Minibinder variants against an Akkermansia cupin protein

The target was the Cupin 2 conserved barrel domain protein from Akkermansia, possibly just one domain of it.

Target sequence: MDAFSSIPNHTGFTARNLFMDRQEILRGGAFAKIAPGGGGPLSPHRHAHAHLFIVTRGTISVMLDGEERTVHEYESQLVPGGVLHAVWNRNTEPAEILGLTLETPSSPTSSI

Starting binder sequence: MSPEELLELAEKNPKEAFKILMKQIKEEGIDFGEPSSEIRKLITKIAEKVYYRKRKEMLAKAASQ

Predicted complex (target, then binder):
Amino acid sequence: MDAFSSIPNHTGFTARNLFMDRQEILRGGAFAKIAPGGGGPLSPHRHAHAHLFIVTRGTISVMLDGEERTVHEYESQLVPGGVLHAVWNRNTEPAEILGLTLETPSSPTSSI
Amino acid sequence: MSPEELLELAEKNPKEAFKILMKQIKEEGIDFGEPSSEIRKLITKIAEKVYYRKRKEMLAKAASQ
């Protein structure tokens, strides 16, 4: 059983992988616990793959290309590939999220 | 709720669908091991429905510009 572990360039942010599937568009999922004031990365980052963040406890703030958005319990936030982002728990209560990693598909079929 | 009913709910109300899904995951002991194959399939299908809806909207907007 994998334990929760810290994530590089994050603070107060621990996560464990739930699954990884290299042959599907949904490549993996992790469950993360974010202490009050925690989050990351400290410098917002971007990558080609996308995220779908689902808040499973508490409330988080997601920075997307310099604009901050609040995501409440059981709401979700899509972070498209190539968008600078960071996640922060700005509240005094712990937060938990399910973070899903999605490959960018080559293109949907326009004729179907 | 059956998997099919949950997938239909996810199209109309993703917030409620994720709430139900996370209840099932926590009942299976999220801190103890991997989710079952069936729960992973549900996560995948729900996430894909939400993702593809947003991607389709984004691609349609880009194609019209």
């Amino acid at each position: 059983m994998d334990a929760f572990s810290s994530i590089p360039n994050h603070t107060g942010f621990t996560a464990r992988n739930l699954f990884m599937d290299r042959q599907e568009i949904l490549r993996g999922g992790a469950f993360a616990k974010i202490a009050p004031g925690g989050g990351g990365p400290l410098s917002p980052h971007r990558h080609a793959h996308a995220h779908l963040f689902i808040v499973t406890r508490g409330t988080i703030s997601v920075m997307l290309d310099g604009e901050e958005r609040t995501v409440h319990e059981y709401e979700s936030q899509l972070v498209p590939g190539g968008v600078l982002h960071a996640v922060w728990n700005r509240n005094t209560e712990p937060a938990e999220i399910l973070g899903l990693t999605l490959e960018t598909p080559s293109s949907p079929t326009s004729s179907i | 709720m059956s998997p099919e009913e949950l997938l239909e709910l996810a199209e109309k109300n993703p917030k409620e669908a994720f709430k139900i899904l996370m209840k099932q995951i926590k009942e299976e002991g999220i801190d103890f091991g991997e989710p079952s194959s069936e729960i992973r399939k549900l996560i995948t299908k729900i996430a894909e429905k939400v993702y593809y809806r947003k991607r389709k909207e984004m691609l349609a907007k880009a194609a019209s510009q």

Every structure described here, and every gain, loss or lack of change in binding, was computed rather than measured.

1. The first mutation, D31N, was predicted to diminish binding relative to the starting design, our initial reference. In a binder loop, D31 had formed a salt bridge with target K33. Asparagine has a similar shape but no charge, so losing that attraction was a plausible cause, although the variant could not be placed reliably on the target.

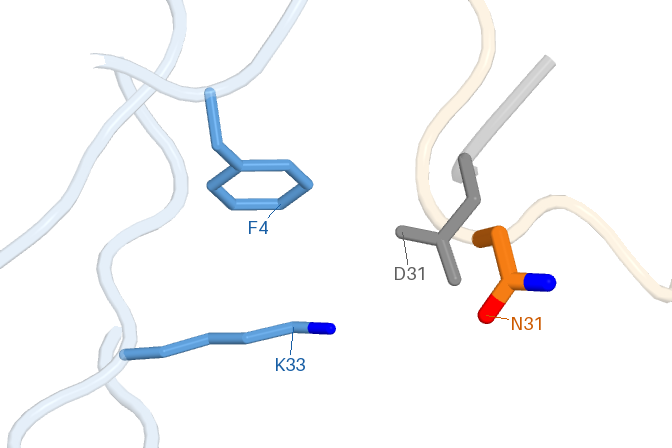
D31N is shown with target F4 and K33, with the old side chain gray, the new one orange and target residues blue. These views use one predicted model apiece and draw its polar contacts as dashes; a bond that most other predictions lack is treated as absent in the text.

2. Together, M22Y, T44K and Y51W were disfavored by the calculation. In the reference, M22 on binder helix 2 lay against target T56, Y74 and L98. On helix 3, T44 met target L26, and Y51 met target L78, L102 and P105. The bulkier replacements may have crowded these sites, but there was no trustworthy model to check.

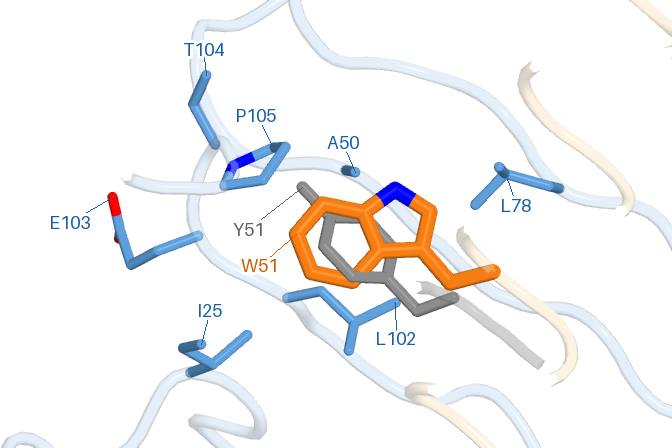
Y51W is shown among target residues including I25, L78, L102 and P105.

3. The variant with E48D and V50N was expected to be a much weaker binder. On helix 3, E48 had touched target I25, near the like-charged target E24, while V50 rested on target L52. The new binding geometry was uncertain. A polar asparagine suits a leucine surface poorly, though the shorter acid could also have contributed.

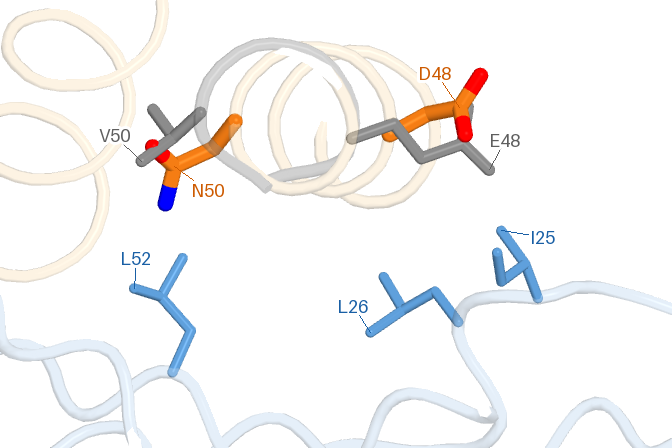
E48D and V50N are overlaid on the reference pose beside target I25, L26 and L52.

4. R40F, also on helix 3, was predicted to be harmful. The arginine had leaned on target F19. Another aromatic ring might seem a natural partner there, but no dependable arrangement emerged, leaving the loss unexplained.

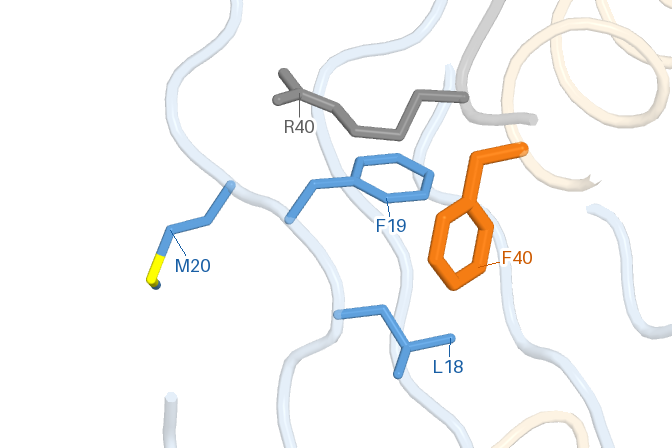
R40F appears with target L18, F19 and M20.

5. Combining K26L and I43L left predicted binding about unchanged, and the reference was kept. On helix 2, position 26 traded a salt bridge with target E96 for nonpolar contact with target F31. On helix 3, position 43 retained target F19 but lost target L100. These gains and losses may have cancelled.

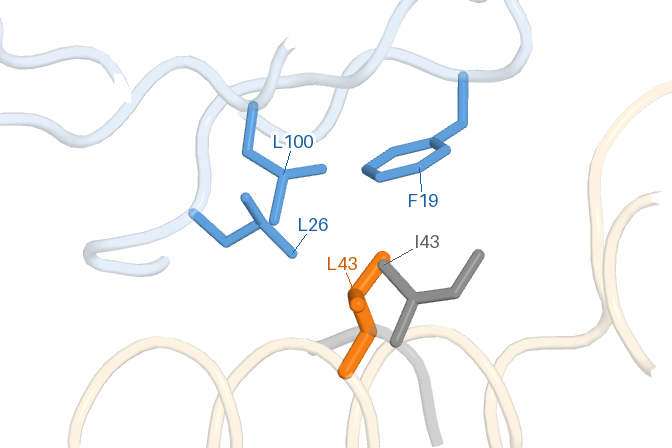
I43L is drawn with target F19, L26 and L100.

6. Three helix 3 mutations, K41E, T44A and K54Q, were predicted to boost binding, and this variant became the reference. Binder K41 had lacked a stable partner, whereas E41 formed a salt bridge with target R22. Position 44 switched from target L26 to F19, and position 54 stayed against target L78. Elsewhere, binder K26 gained a salt bridge with target E73. The charge reversal offered an appealing explanation, but it was never tested alone.

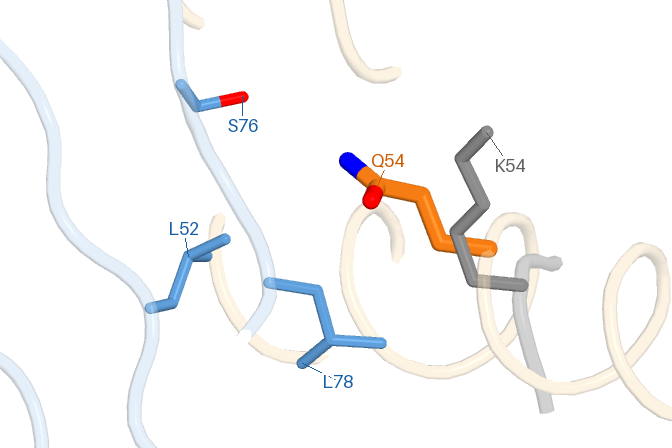
K54Q is shown beside target L52, S76 and L78.

7. With Y51I, the design was predicted to bind far worse. The tyrosine had spanned target I25, L78, L102 and P105 and hydrogen-bonded to target T104. Of these, isoleucine reached only L78 and L102. This broad patch apparently needed the reach of the ring, and perhaps its hydroxyl too.

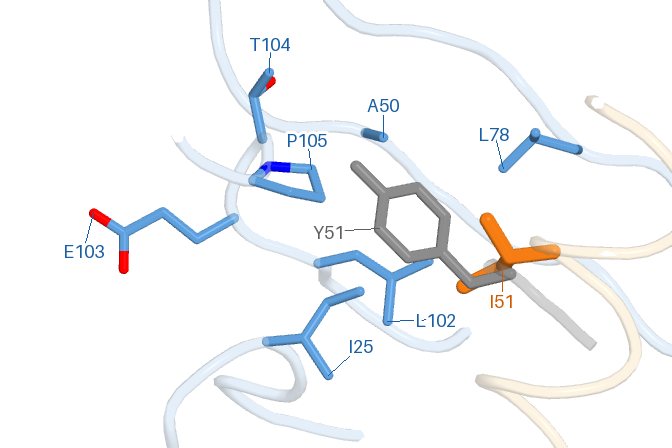
Y51I appears among target residues including I25, L78, L102, T104 and P105.

8. The calculation favored F18L, on helix 2, and it was carried into the reference. Phenylalanine had contacted target L52 and I54; leucine kept only I54, while binder K15 gained a hydrogen bond to the backbone of target S76. The smaller hydrophobic side chain may have let the helix settle more comfortably.

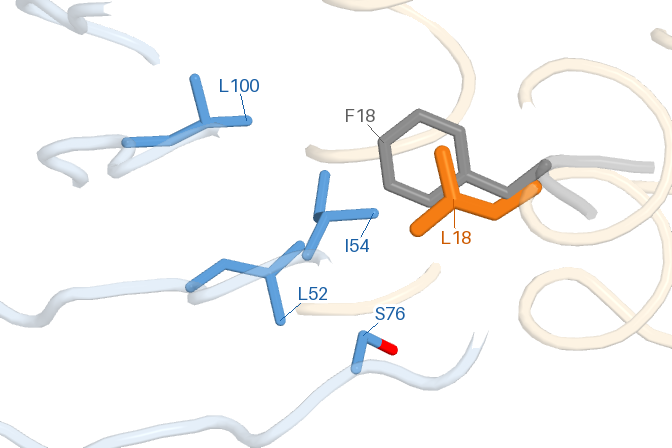
F18L is drawn with target L52, I54, S76 and L100.

9. Pairing R40F with A44W was expected to give a weaker binder. Binder R40 had hydrogen-bonded to the backbone of target L18, which a phenylalanine side chain cannot do. Where alanine had met only target F19, tryptophan also reached target R22, L26 and L100, but binder I43 lost its contact with target F19. The added bulk seemingly did not repay these losses.

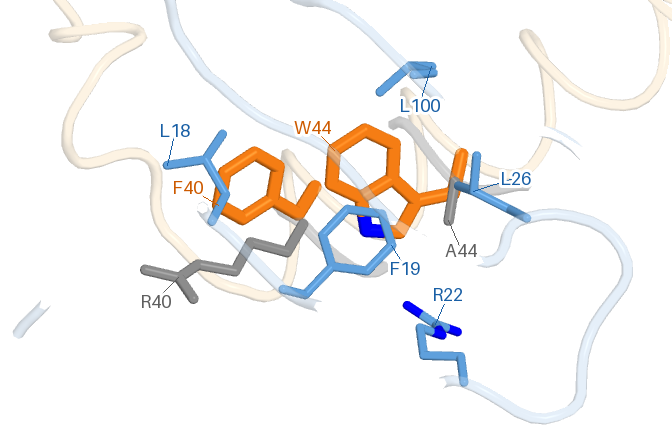
A44W and R40F are shown with target L18, F19, R22, L26 and L100.

10. E34M with A44S was predicted to diminish binding sharply. The binder's loop residue E34 had made a salt bridge with target R16, and methionine found no lasting partner. Position 44 shifted from target F19 to L26, and binder R40 lost its hydrogen bond to the target backbone. Either the missing charge or a hydroxyl in nonpolar surroundings could have been responsible.

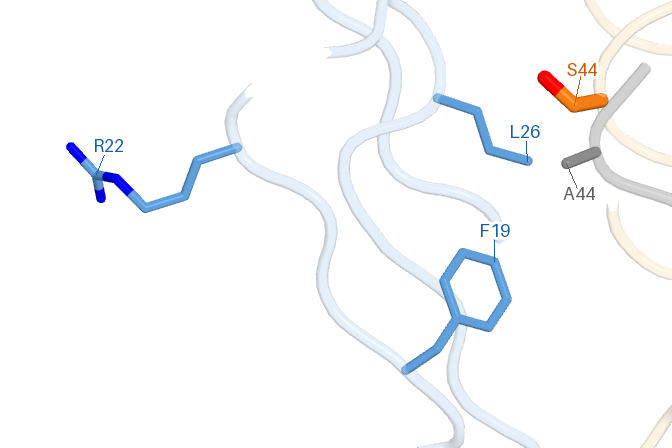
A44S appears beside target F19, R22 and L26.

11. The variant carrying L18Q, F32L and A47I was predicted to bind worse. Binder Q18 still touched target I54 and added a hydrogen bond to the backbone of target Y74. In the loop, L32 kept target F31 and T56, while I47 on helix 3 pressed on target I54 and L100, where alanine had only grazed the surface. However, binder K15 and K26 lost their hydrogen bonds to the target backbone, suggesting that local gains disturbed the wider fit.

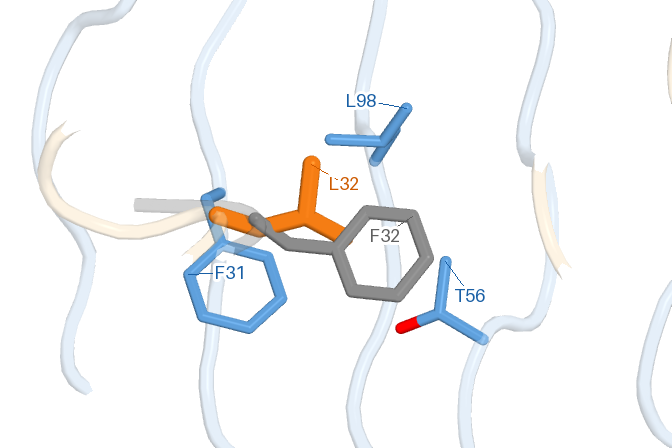
F32L is shown with target F31, T56 and L98.

12. On its own, K26Y was predicted to be harmful. The lysine had formed a salt bridge with target E73, hydrogen-bonded to the backbone of target T56 and lain along target Y74. Tyrosine merely brushed target R57 and Y74. In this reference, the site seemed to suit a flexible, positively charged side chain.

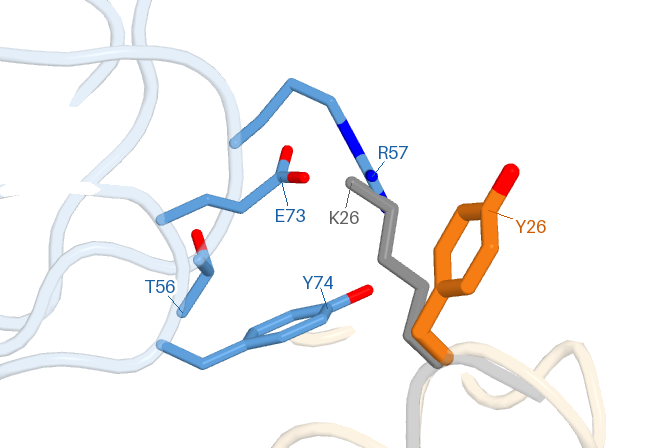
K26Y is drawn with target T56, R57, E73 and Y74.

13. F32R and R40Y together were strongly disfavored by the calculation. Binder F32 had nestled against target F31 and T56, whereas arginine only skimmed target M1 and R16. Binder Y40 touched target L18 and F19 but lacked the earlier backbone hydrogen bond. Giving up both a hydrophobic contact and a polar anchor probably contributed.

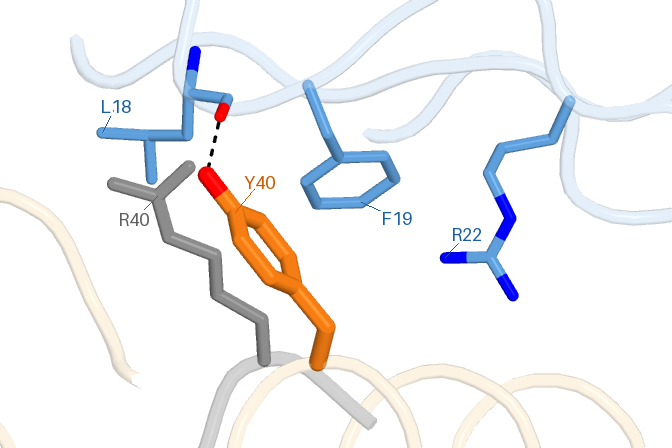
R40Y appears with target L18, F19 and R22.

14. With K15I and F32Y, the variant was expected to be a far weaker binder. On helix 2, isoleucine could not reproduce the lysine's hydrogen bond to target S76. Binder Y32 no longer held steadily to the target, perhaps because its hydroxyl was unwelcome beside target F31. Binder K26 also lost its hold on target E73 and Y74, pairing with target E96 instead.

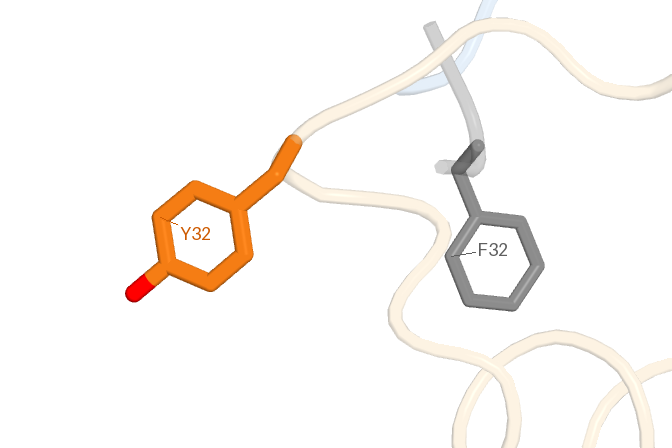
F32Y is shown with the old binder overlaid on the new pose and no target residue near enough to draw.

15. Two loop mutations, D31G and G33P, were predicted to be very harmful. Binder D31 had no persistent contact in this reference, nor did its replacement. Proline engaged target F4, R16 and F31 more closely than glycine had, with a backbone hydrogen bond to R16, although binder I43 lost target L98. The contacts did not explain so large a drop; altered loop flexibility was one possibility.

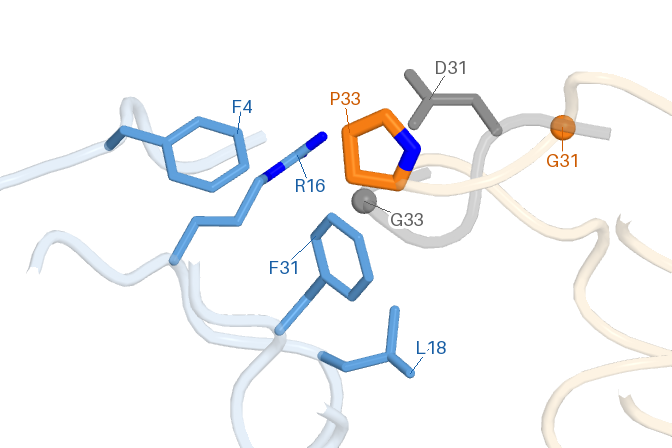
G33P and D31G are drawn with target F4, R16, L18 and F31.

16. The variant combining K15H and K26R was predicted to bind better and became the reference. Binder R26 preserved the lysine's interactions with target T56, E73 and Y74 and added a hydrogen bond to Y74, despite lying near the positive target R57. Binder H15 gave up the bond to the backbone of target S76, but binder Q54 now bonded to both that serine's backbone and its side chain. The richer hydrogen bonding may have explained the pair's advantage.

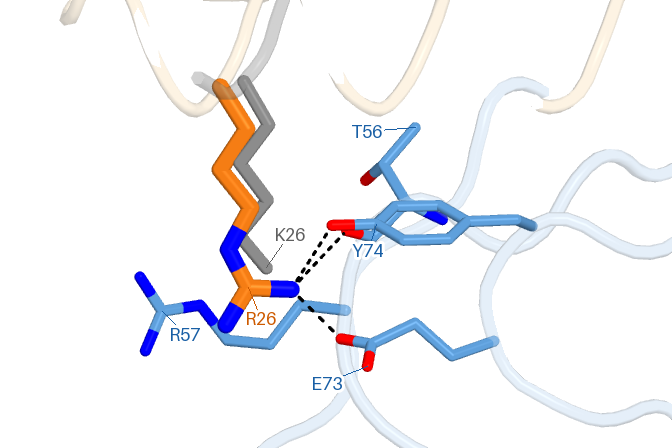
K26R is shown beside target T56, R57, E73 and Y74.

17. F32M with E48V was predicted to be harmless but no improvement, so the reference stood. Binder M32 stayed against target F31 and exchanged target T56 for L98. Binder V48 kept target I25 while removing the negative charge near target E24. Both sites retained nonpolar contact, which may be why little changed.

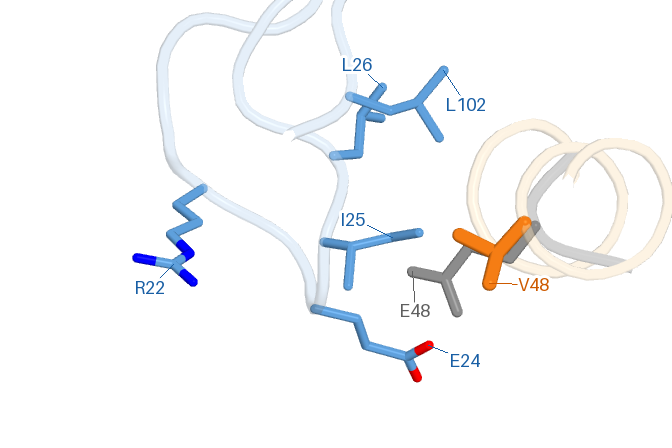
E48V appears with target R22, E24, I25, L26 and L102.

The best design overall was variant 16, which carried K15H, F18L, K26R, K41E, T44A and K54Q. Its interface was modelled with confidence, and it was predicted to bind far better than the start.

Final binder sequence: MSPEELLELAEKNPHEALKILMKQIREEGIDFGEPSSEIRELIAKIAEKVYYRQRKEMLAKAASQ

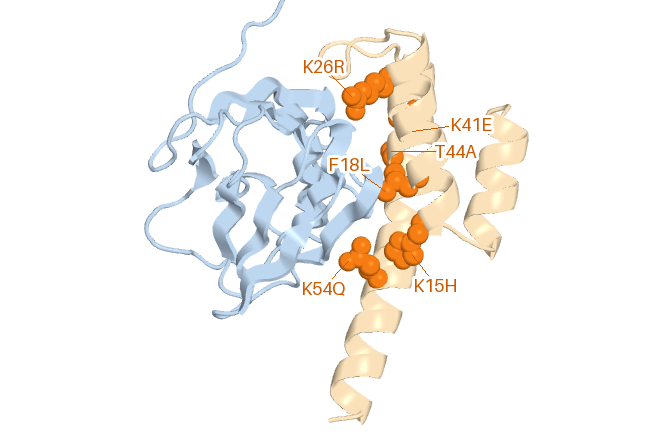
The whole final complex is shown with the target pale blue, the binder pale orange and side chains that differ from the start as orange spheres.

Against this target, the predictions favored well-fitted hydrophobic contacts supported by specific polar ones. On binder helix 2, that meant leucine rather than phenylalanine at 18, facing target I54, alongside methionine at 22 against target I54, Y74 and L98. A long, positive side chain at 26 suited target E73 and Y74, although leucine was tolerated in an early pair of mutations. In the binder loop, the better designs had phenylalanine or methionine at 32 against target F31, glycine at 33, and glutamate at 34 opposite target R16.

On binder helix 3, single mutations supported keeping arginine at 40, beside target L18 and F19, and especially tyrosine at 51, across target I25, L78 and L102. Combined mutations pointed less directly to glutamate at 41 for target R22, alanine at 44 for target F19, valine at 50 for target L52, and glutamine at 54 for target S76. The calculations argued against aromatic rings at binder positions 26 and 40, isoleucine at 51 and, in the starting design, asparagine at 31. More tentatively, they disfavored polar groups at 32 and 50, and extra contacts bought at the cost of hydrogen bonds to the target's backbone.